# Swapping interface residues in an antibody Fv against a PIN domain nuclease

The starting design was an antibody Fv that sat mainly through its VH loops on a largely helical, glutamate-rich face of a PIN domain nuclease from Cytophagales.

Target sequence: MRFLLDTHTILWYFDEIGNLSEKTHEIIAKNEEECFVSIISLYEMAIKVNIKKLQLKNSIDEYKNGLIENGFTIIPIEIHHLKYYTHLPQNPTHKDPFDRLIISTAVVEGLKIISKDEKFNLYPDIVETVW

Starting Fv: VH: QVQLVQSGAEVKKPGASVKVSCKASGYSLRLSRISWVRQAPGQGLEWMGVIHPSGYALYAQKLQGRVTMTTDTSTSTAYMELRSLRSDDTAVYYCARRYGRYLDVWGQGTTVTVSS VL: DIQMTQSPSSLSASVGDRVTITCRASEDSPGGSSWYQQKPGKAPKLLIYALDTLQTGVPSRFSGSGSGTDFTLTISSLQPEDFATYYCQQPSYPWTFGQGTKLEIK

Co-folded model of the target and the binder:
């Protein structure tokens, strides 16, 4: 079983222990070789820090190194992720480009999304979300 | 230089508990995982479990219910507590930094002797 | 659980010999194998990770290989300091080690 973590799940895993469900902890701990992170999540963090919407406890480099040390694979943005994005159905209530690229990556790579964000439920025939 | 330094040897009676410490230096324990491995006299290595940055610990099934692994990031120290000790728990206990899927830095070991 | 079976359990060899230690997993190990060296009275030391990558500071006479269920550690020209016990390790939960191979230098 292969999983893609969203940006909040990454931050909660390292910094805010109480925000992860016990199920999510167990999934990550038992499937470390099968847990993935998109580089777009680190980009999202960088943008939010720059515009003062997020204060990180660690540098972006430290999060990258921590992800690798904890057995996560960081997926770069690939052309076939972008090609799928151009075909991703429009949703008037969900326009977030970070989330939509995460969805496109998950579809192309055959991954389930680990996220608490209910907006991923707007794509029920496209991705599976666990929490 | 990355180092893990463990607490000293312990002698315990059956039924007691032991808590071994593992102090990290030269890197941040906040974002890392620590595994514990033990080695009974004349025997091979036995994986005991791992403590994650989130505070979640995953244990070998054989030890489930008797072992607790924790960290204190303010002191950069990991702990392993083994309860209800038996004579076959006599071993050297190692902490080791988990990097990806392997153990790249090991503590010096802590000898725990359980004798009646 | 994936069991790791090392072969041989012990062996003696002369300085300069080529030594091969094998490890077989009871089922496919998609993460491959890592290898550790342990000298008497010392903690284990990582030699090889990710199947065939040498850890920093490990001499080039050590190499790893394998696929599926079969993994091999090779020492191309045995040195006196290579006297030790060698362990393979598979990285799927629960992690398991081989039983060890004790290498004695004649």
């Amino acid at each position: 079983m292969r999983f893609l973590l969203d940006t909040h799940t990454i931050l909660w895993y390292f910094d805010e222990i109480g925000n992860l469900s016990e199920k999510t902890h167990e999934i990550i701990a038992k499937n470390e070789e099968e847990c993935f992170v998109s580089i777009i999540s680190l980009y999202e963090m960088a943008i939010k820090v720059n515009i003062k919407k997020l204060q990180l406890k660690n540098s972006i480099d430290e999060y990258k190194n921590g992800l690798i040390e904890n057995g996560f694979t960081i997926i770069p943005i690939e052309i076939h992720h972008l090609k799928y994005y151009t075909h991703l159905p429009q949703n008037p209530t969900h326009k977030d480009p970070f989330d939509r690229l995460i969805i496109s990556t998950a579809v192309v790579e055959g991954l389930k999304i680990i996220s608490k964000d209910e907006k991923f439920n707007l794509y029920p025939d496209i991705v599976e979300t666990v929490w | 230089q990355v180092q893990l330094v463990q607490s000293g040897a312990e002698v315990k009676k059956p039924g007691a508990s032991v808590k071994v410490s593992c102090k990290a230096s030269g890197y941040s324990l906040r974002l890392s995982r620590i595994s514990w491995v033990r080695q009974a006299p004349g025997q091979g290595l036995e994986w005991m479990g791992v403590i994650h940055p989130s505070g979640y610990a995953l244990y070998a099934q054989k030890l489930q219910g008797r072992v607790t692994m924790t960290t204190d990031t303010s002191t950069s120290t990991a702990y392993m507590e083994l309860r209800s000790l038996r004579s076959d728990d006599t071993a050297v206990y190692y902490c080791a930094r988990r990097y990806g899927r392997y153990l790249d830095v090991w503590g010096q070991g802590t000898t725990v002797t359980v004798s009646s | 659980d994936i069991q790791m079976t090392q072969s041989p359990s012990s062996l003696s060899a002369s300085v300069g010999d080529r030594v091969t230690i094998t490890c077989r997993a009871s089922e496919d190990s998609p993460g491959g194998s890592s290898w550790y060296q342990q000298k008497p009275g010392k903690a284990p030391k990582l030699l090889i990770y990710a199947l065939d990558t040498l850890q920093t500071g490990v001499p080039s006479r050590f190499s790893g290989s394998g696929s599926g269920t079969d993994f091999t550690l090779t020492i191309s020209s045995l040195q006196p300091e290579d006297f030790a016990t060698y362990y393979c390790q598979q990285p799927s939960y629960p992690w398991t080690f081989g039983q060890g191979t004790k290498l004695e230098i004649k």

Numbering runs sequentially along each chain and follows no antibody scheme. All structures and binding effects here are computed predictions, not experimental findings.

CDR-H1 lay across target F14, N58, E62 and N70, while CDR-H2 covered target Y13 and the helix bearing H25, E26 and A29. CDR-H3 met target E32, E33 and E69. VL only skimmed the edge of the site.

## 1. VH P53T, S54P and L58I

All three swaps were in CDR-H2. P53 nestled against target Y13, F14 and N70. S54 lay on target Y13, shared a backbone hydrogen bond with it and also bonded to target H25, while L58 rested on target A29 and K30.

The triple mutant was predicted to bind far less avidly than the starting design and was dropped. It had no reliable placement on the target. Shifting a proline along the loop could have distorted the backbone that met target Y13, though no single swap could be blamed.

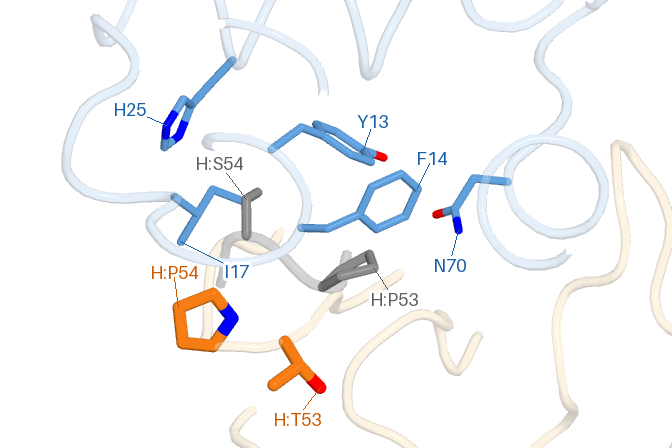
VH P53T and S54P near target Y13, F14, H25 and N70, with old side chains in gray, new ones in orange and target residues in blue. Here and below, any dashes link polar atoms that lie close in one sampled model; the text goes by what most predictions agree on, which may be fewer bonds.

## 2. VL P30S

This CDR-L1 proline only grazed target E33.

The swap left the binder about equally potent in the prediction and was not kept. Serine made the same glancing contact, as one might expect at the rim. Elsewhere, VH R33 gained a hydrogen bond to target N70, while the VH R30 salt bridge to target D15 and the VH H52 bond to target E32 disappeared.

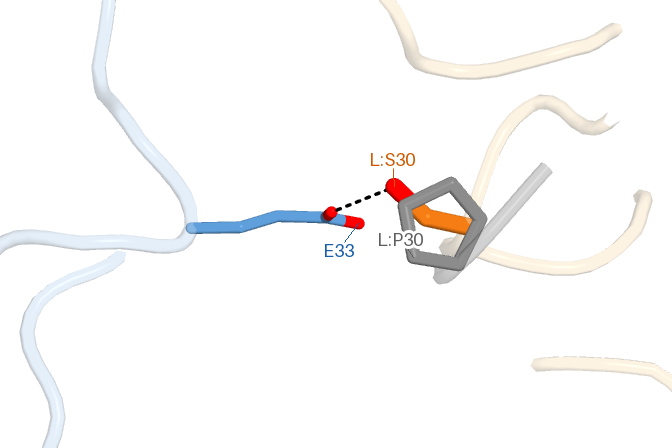
VL P30S beside target E33.

## 3. VH Y56Q

The CDR-H2 tyrosine lay along target H25, E26 and A29.

With the binder carrying Y56Q, predicted affinity fell steeply, so tyrosine stayed. No trustworthy complex emerged. Because the swap came alone, it showed that this position mattered. A broad, rigid ring probably covered the helix surface in a way that a slim, flexible amide could not.

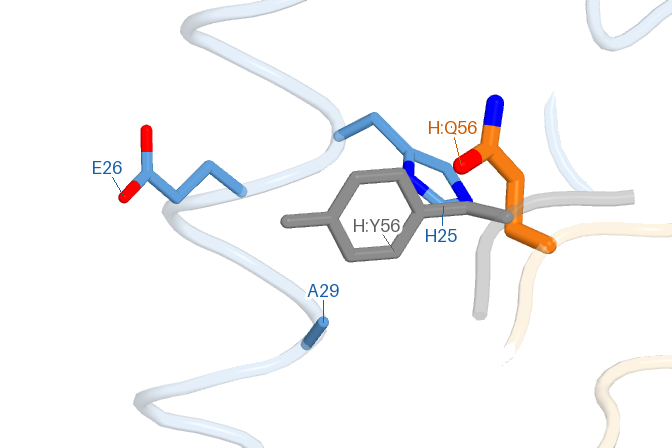
VH Y56Q beside target H25, E26 and A29.

## 4. VH Y56P and VL Y93T

VH Y56 again gave up its seat on target H25, E26 and A29. VL Y93, in CDR-L3, had only brushed target K30.

With this pair, the binder was expected to bind far less avidly, and both were discarded. Its position on the target became uncertain. Losing the VH ring could have been enough, given candidate 3, so little could be learned about the VL swap.

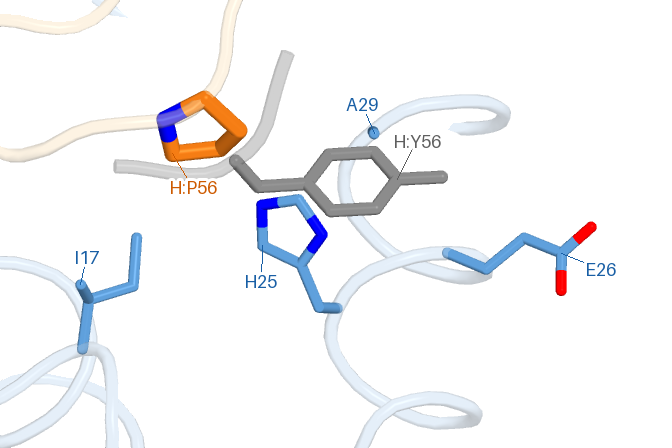
VH Y56P near target I17, H25, E26 and A29.

## 5. VH G55F

This CDR-H2 glycine was just within reach of target I17.

The predicted effect on binding was a clear reduction, and the starting design remained the best so far. Phenylalanine beside isoleucine sounds like a good hydrophobic match, but there was no dependable docking to inspect. A bulky ring may have fitted poorly at this point in the loop.

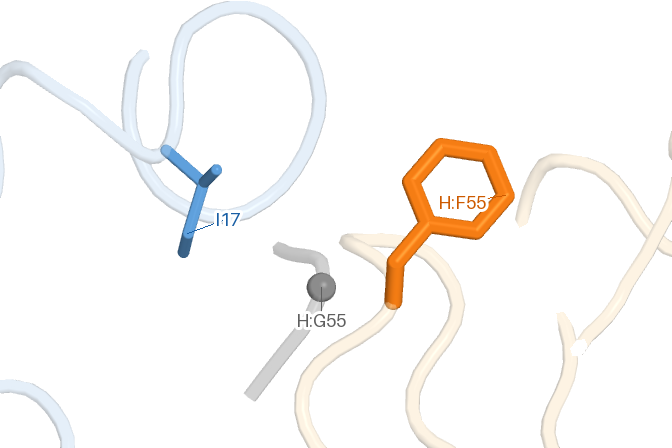
VH G55F beside target I17.

## 6. VH R33G and R101Y

R33, in CDR-H1, formed a salt bridge with target E32, leaned on target N70 and hydrogen-bonded to the backbone of target E69 and N70. R101, in CDR-H3, lay against target E33 and paired with its charge.

The variant bound far worse in the model and was set aside. It had no convincing binding position. Removing two positive charges opposite neighbouring glutamates was a plausible cause, although their shares could not be separated.

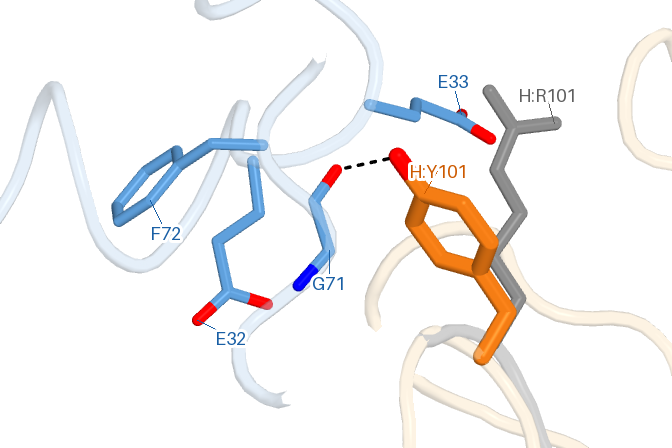
VH R101Y near target E32, E33, G71 and F72.

## 7. VH S32D, VH R97G and VL P91R

The original residues made only light contacts: VH S32 with target E69 and N70, VH R97 with target E69, and VL P91 with target E33.

This mutant was expected to bind far less avidly than the best design so far and went no further. The complex could not be placed with confidence. Adding an acid and removing a base near target E69 may have caused repulsion, and replacing the proline may have reshaped CDR-L3.

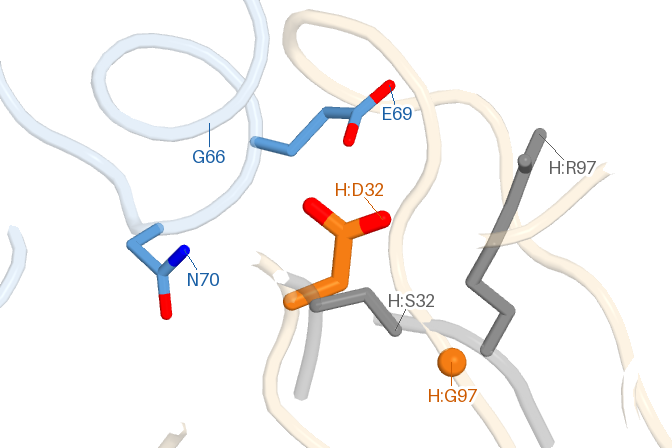
VH S32D and R97G near target G66, E69 and N70.

## 8. VH L58F and VL P91L

VH L58 rested on target A29 and K30, and VL P91 sat at the fringe of target E33.

Together, the swaps rendered the binder far less potent in the prediction, and neither was retained. Again the docking was unresolved. The larger ring might have crowded the helix, or CDR-L3 might have depended on its proline, which candidate 7 had also lost.

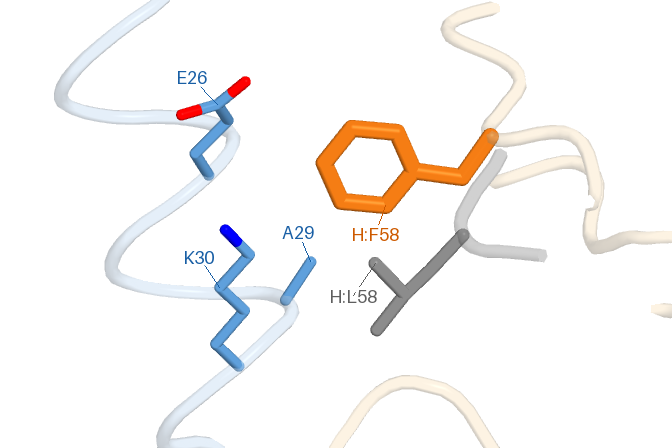
VH L58F near target E26, A29 and K30.

## 9. VH S28L and G55R

S28, in CDR-H1, had no consistent contact with the target. G55 merely approached target I17.

When the binder carried both, its predicted affinity rose sharply, and this became the best design so far. L28 settled against target E62 and R55 against target I17. VH R30 also gained a hydrogen bond to target Y63 and contact with target K57, despite their like charges.

The swaps probably extended the interface at two edges, though neither was tested alone. Arginine can lay its flexible carbon chain on a hydrophobic residue while keeping its charge in water, which may be why it fitted where phenylalanine had not.

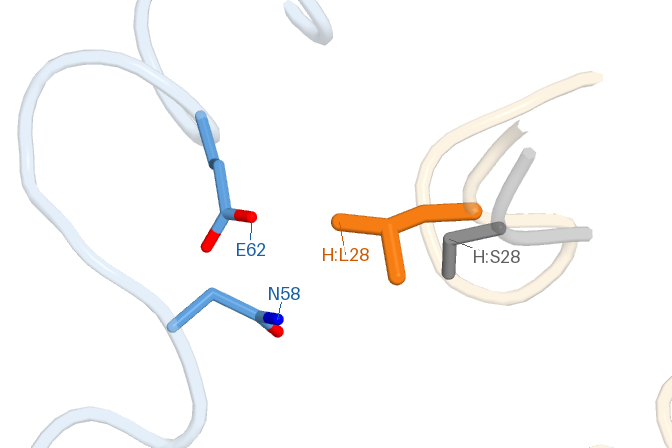
VH S28L beside target N58 and E62.

## 10. VH R30K and R55W

R30 formed a salt bridge with target D15, lay against target K57 and hydrogen-bonded to target N58, Y63 and the backbone of F14. R55 rested on target I17.

With these swaps, the binder was predicted to bind far less avidly, so both arginines stayed. K30 kept only the bond to target N58, and W55 found no lasting contact. VH S54 moved against target I17 and lost its bond to target H25.

Lysine preserves the charge but lacks arginine's branched array of hydrogen bond donors, which likely mattered here. Tryptophan also echoed the earlier trouble with a ring at VH 55.

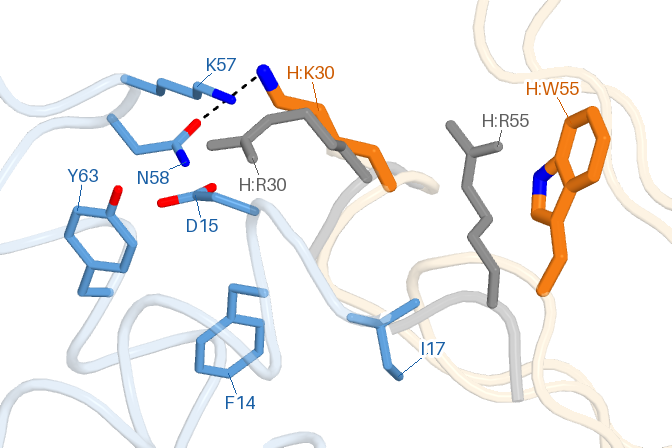
VH R30K and R55W near target F14, D15, I17, K57, N58 and Y63.

## 11. VH G100Q

This CDR-H3 glycine made a backbone-to-backbone hydrogen bond with target E69.

Judged against the best design so far, the computed effect was a clear improvement, and Q100 was carried forward. The backbone bond survived, and hydrogen bonds appeared from VH S32 to target E69 and from VH R33 to target N70. The glutamine side chain gained no evident partner, so it may have helped by steadying a loop that glycine left flexible.

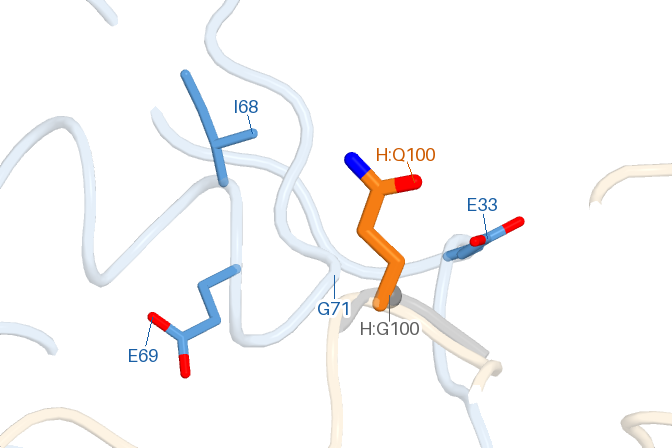
VH G100Q near target E33, I68, E69 and G71.

## 12. VH R98S

R98, in CDR-H3, formed a salt bridge with target E32.

The R98S variant was modelled to bind about as well and was not adopted. Serine only brushed target E69, but VL Y93 now lay against target E32 and hydrogen-bonded to it. That compensation, with VH R33 still paired to the same glutamate, may have made this salt bridge dispensable.

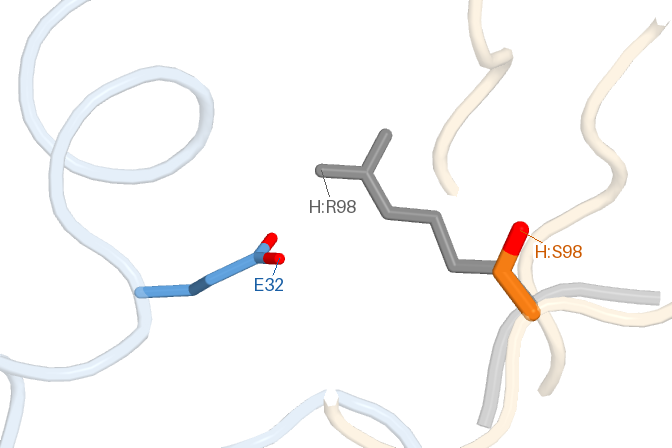
VH R98S beside target E32.

## 13. VH L28V and S32V

Both were in CDR-H1, where L28 lay on target E62 and S32 hydrogen-bonded to target E69.

The double mutant was predicted to bind less avidly than the best design so far and was dropped. V28 scarcely reached target N58 and E62, V32 only grazed target E69 and N70, and VH R30 lost its bond to target Y63. Valine may have been too short at VH 28, or its branched, nonpolar side chain awkward at VH 32.

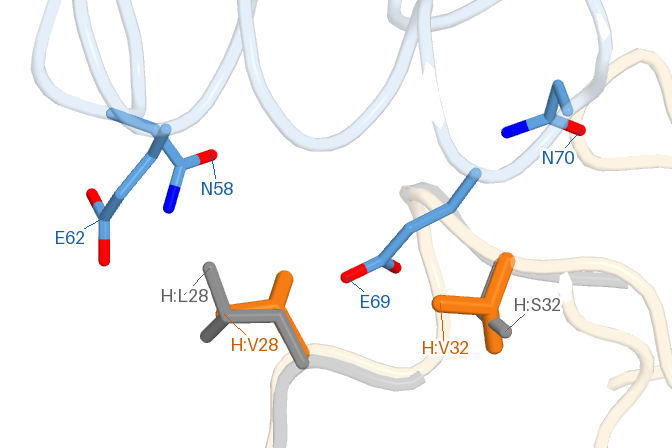
VH L28V and S32V near target N58, E62, E69 and N70.

## 14. VH Y56M, Y99G and R101S

Y56 covered target H25, E26 and A29. In CDR-H3, Y99 leaned on target E69, while R101 touched target E32 and formed a salt bridge with target E33.

These swaps left the binder far less potent by prediction, and none was kept. M56 shifted toward target E22 and H25, G99 made little contact, and S101 offered just a hydrogen bond to target E33. The bonds from VH S32 and Q100 to target E69 also vanished. Two loops probably loosened at once.

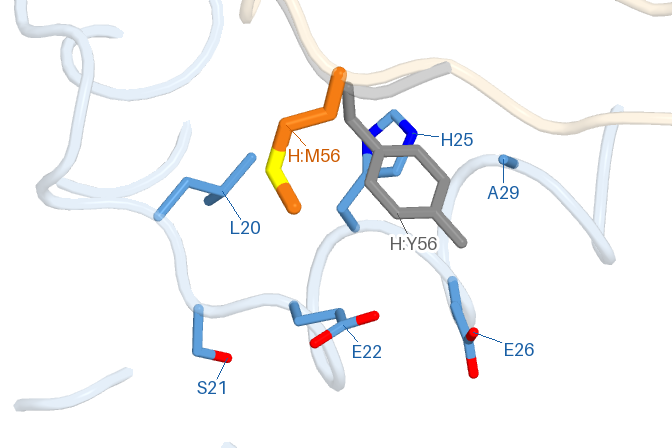
VH Y56M near target E22, H25, E26 and A29.

## 15. VH S32G

Here the serine that hydrogen-bonded to target E69 was swapped alone.

With the binder carrying S32G, expected affinity held roughly steady, and serine stayed. Glycine made only slight contact with target E69 and N70. VH H52 traded its bond to target Y13 for one to target E32, and VH Q100 touched target G71. The serine's bond therefore seemed optional, suggesting that losing it was not the main problem in candidate 13.

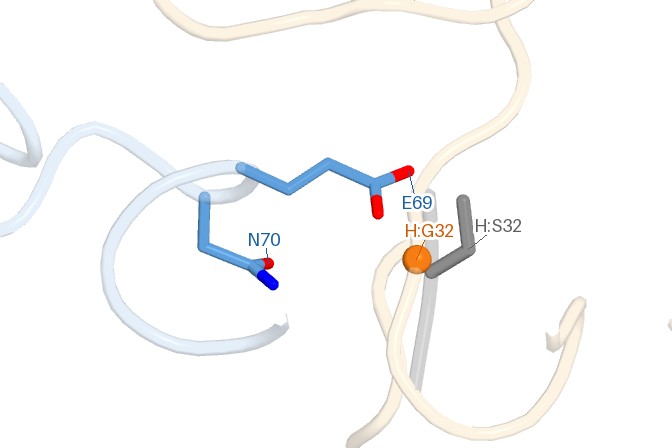
VH S32G beside target E69 and N70.

## 16. VH R30F, L31A and Y56E

R30 held its polar network around target F14, D15 and N58. L31 lay against target F14, N58 and E62, with a backbone bond to target N70. Y56 spanned target H25, E26 and A29.

With all three, the binder was expected to bind far less avidly, and the set was discarded. F30 contacted target F14, N58, E62 and Y63 but replaced none of the polar bonds. A31 kept only target F14 and the backbone bond, and E56 touched only target H25. Lost bonds, thinner packing and an acid near target E26 could all have contributed.

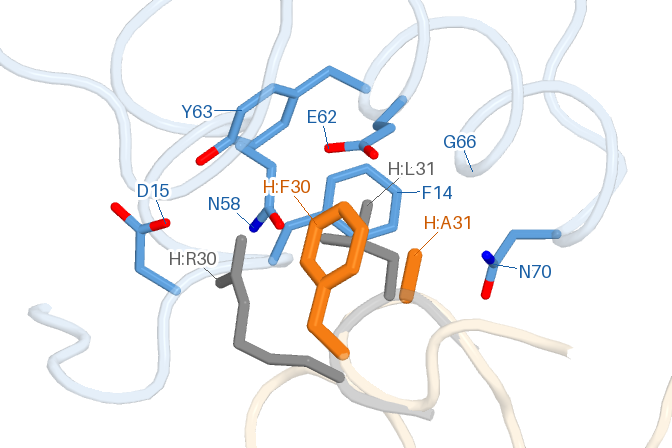
VH R30F and L31A near target F14, D15, N58, E62, Y63 and N70.

## 17. VH H52R, VH L58T and VL P30G

VH H52, in CDR-H2, sat against target Y13 and A29 and hydrogen-bonded to the tyrosine. VH L58 rested on target A29 and K30, and VL P30 had no stable contact.

The predicted effect was a clear improvement over the best design so far, and all three were kept. R52 still lay against target Y13 and A29 and added a salt bridge to target E32. T58 only skimmed target A29, and VL G30 stayed clear. VH R97 closed on target E69, while VH S54 lost its bond to target H25. The new salt bridge was the most tempting explanation, but no candidate isolated it.

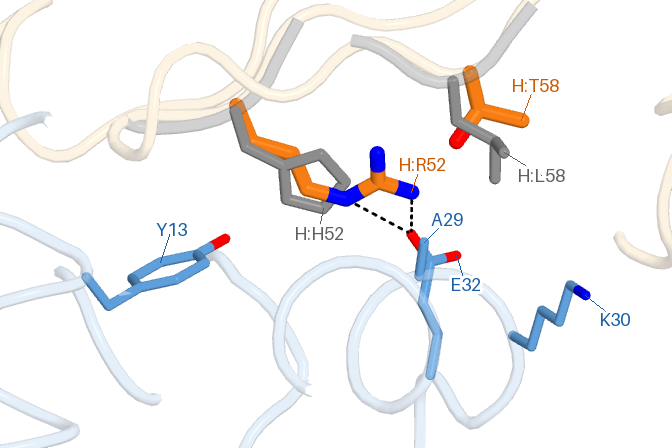
VH H52R and L58T near target Y13, A29, K30 and E32.

## The final design and what this target wants

Candidate 17 was the best overall, with a confidently modelled interface and far stronger predicted binding than the start. It carried VH S28L, H52R, G55R, L58T and G100Q, plus VL P30G.

Final Fv: VH: QVQLVQSGAEVKKPGASVKVSCKASGYLLRLSRISWVRQAPGQGLEWMGVIRPSRYATYAQKLQGRVTMTTDTSTSTAYMELRSLRSDDTAVYYCARRYQRYLDVWGQGTTVTVSS VL: DIQMTQSPSSLSASVGDRVTITCRASEDSGGGSSWYQQKPGKAPKLLIYALDTLQTGVPSRFSGSGSGTDFTLTISSLQPEDFATYYCQQPSYPWTFGQGTKLEIK

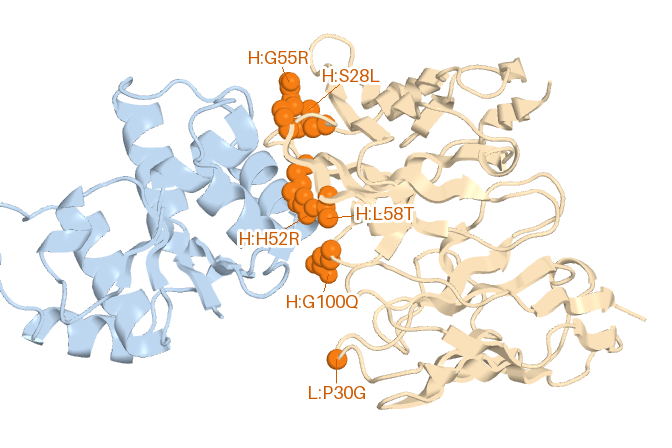
The final complex, with the target in pale blue, the binder in pale orange and side chains that differ from the start as orange spheres.

The predictions favored a VH-led interface with arginines facing the target's acids: VH R30 at target D15, VH R33 and R52 at target E32, and VH R97 at target E69. Not every polar contact was needed, since VH R98 and S32 could each be replaced with little predicted change.

They also favored broad packing, with VH L28 on target E62, VH L31 and P53 around target F14, and VH R55 on target I17. The firmest single-swap evidence supported tyrosine at VH 56, over target H25 and A29, and glutamine in place of glycine at VH 100, beside target E69.

The changes to avoid, by these predictions, were losing the ring at VH 56 and adding one at VH 55. On weaker evidence from combined swaps, the models also disfavored replacing VH R30 even with lysine, removing VH R33 and R101 together, shortening the CDR-H1 leucines, putting acids near the target's glutamates, and disturbing the prolines at VH 53 and VL 91.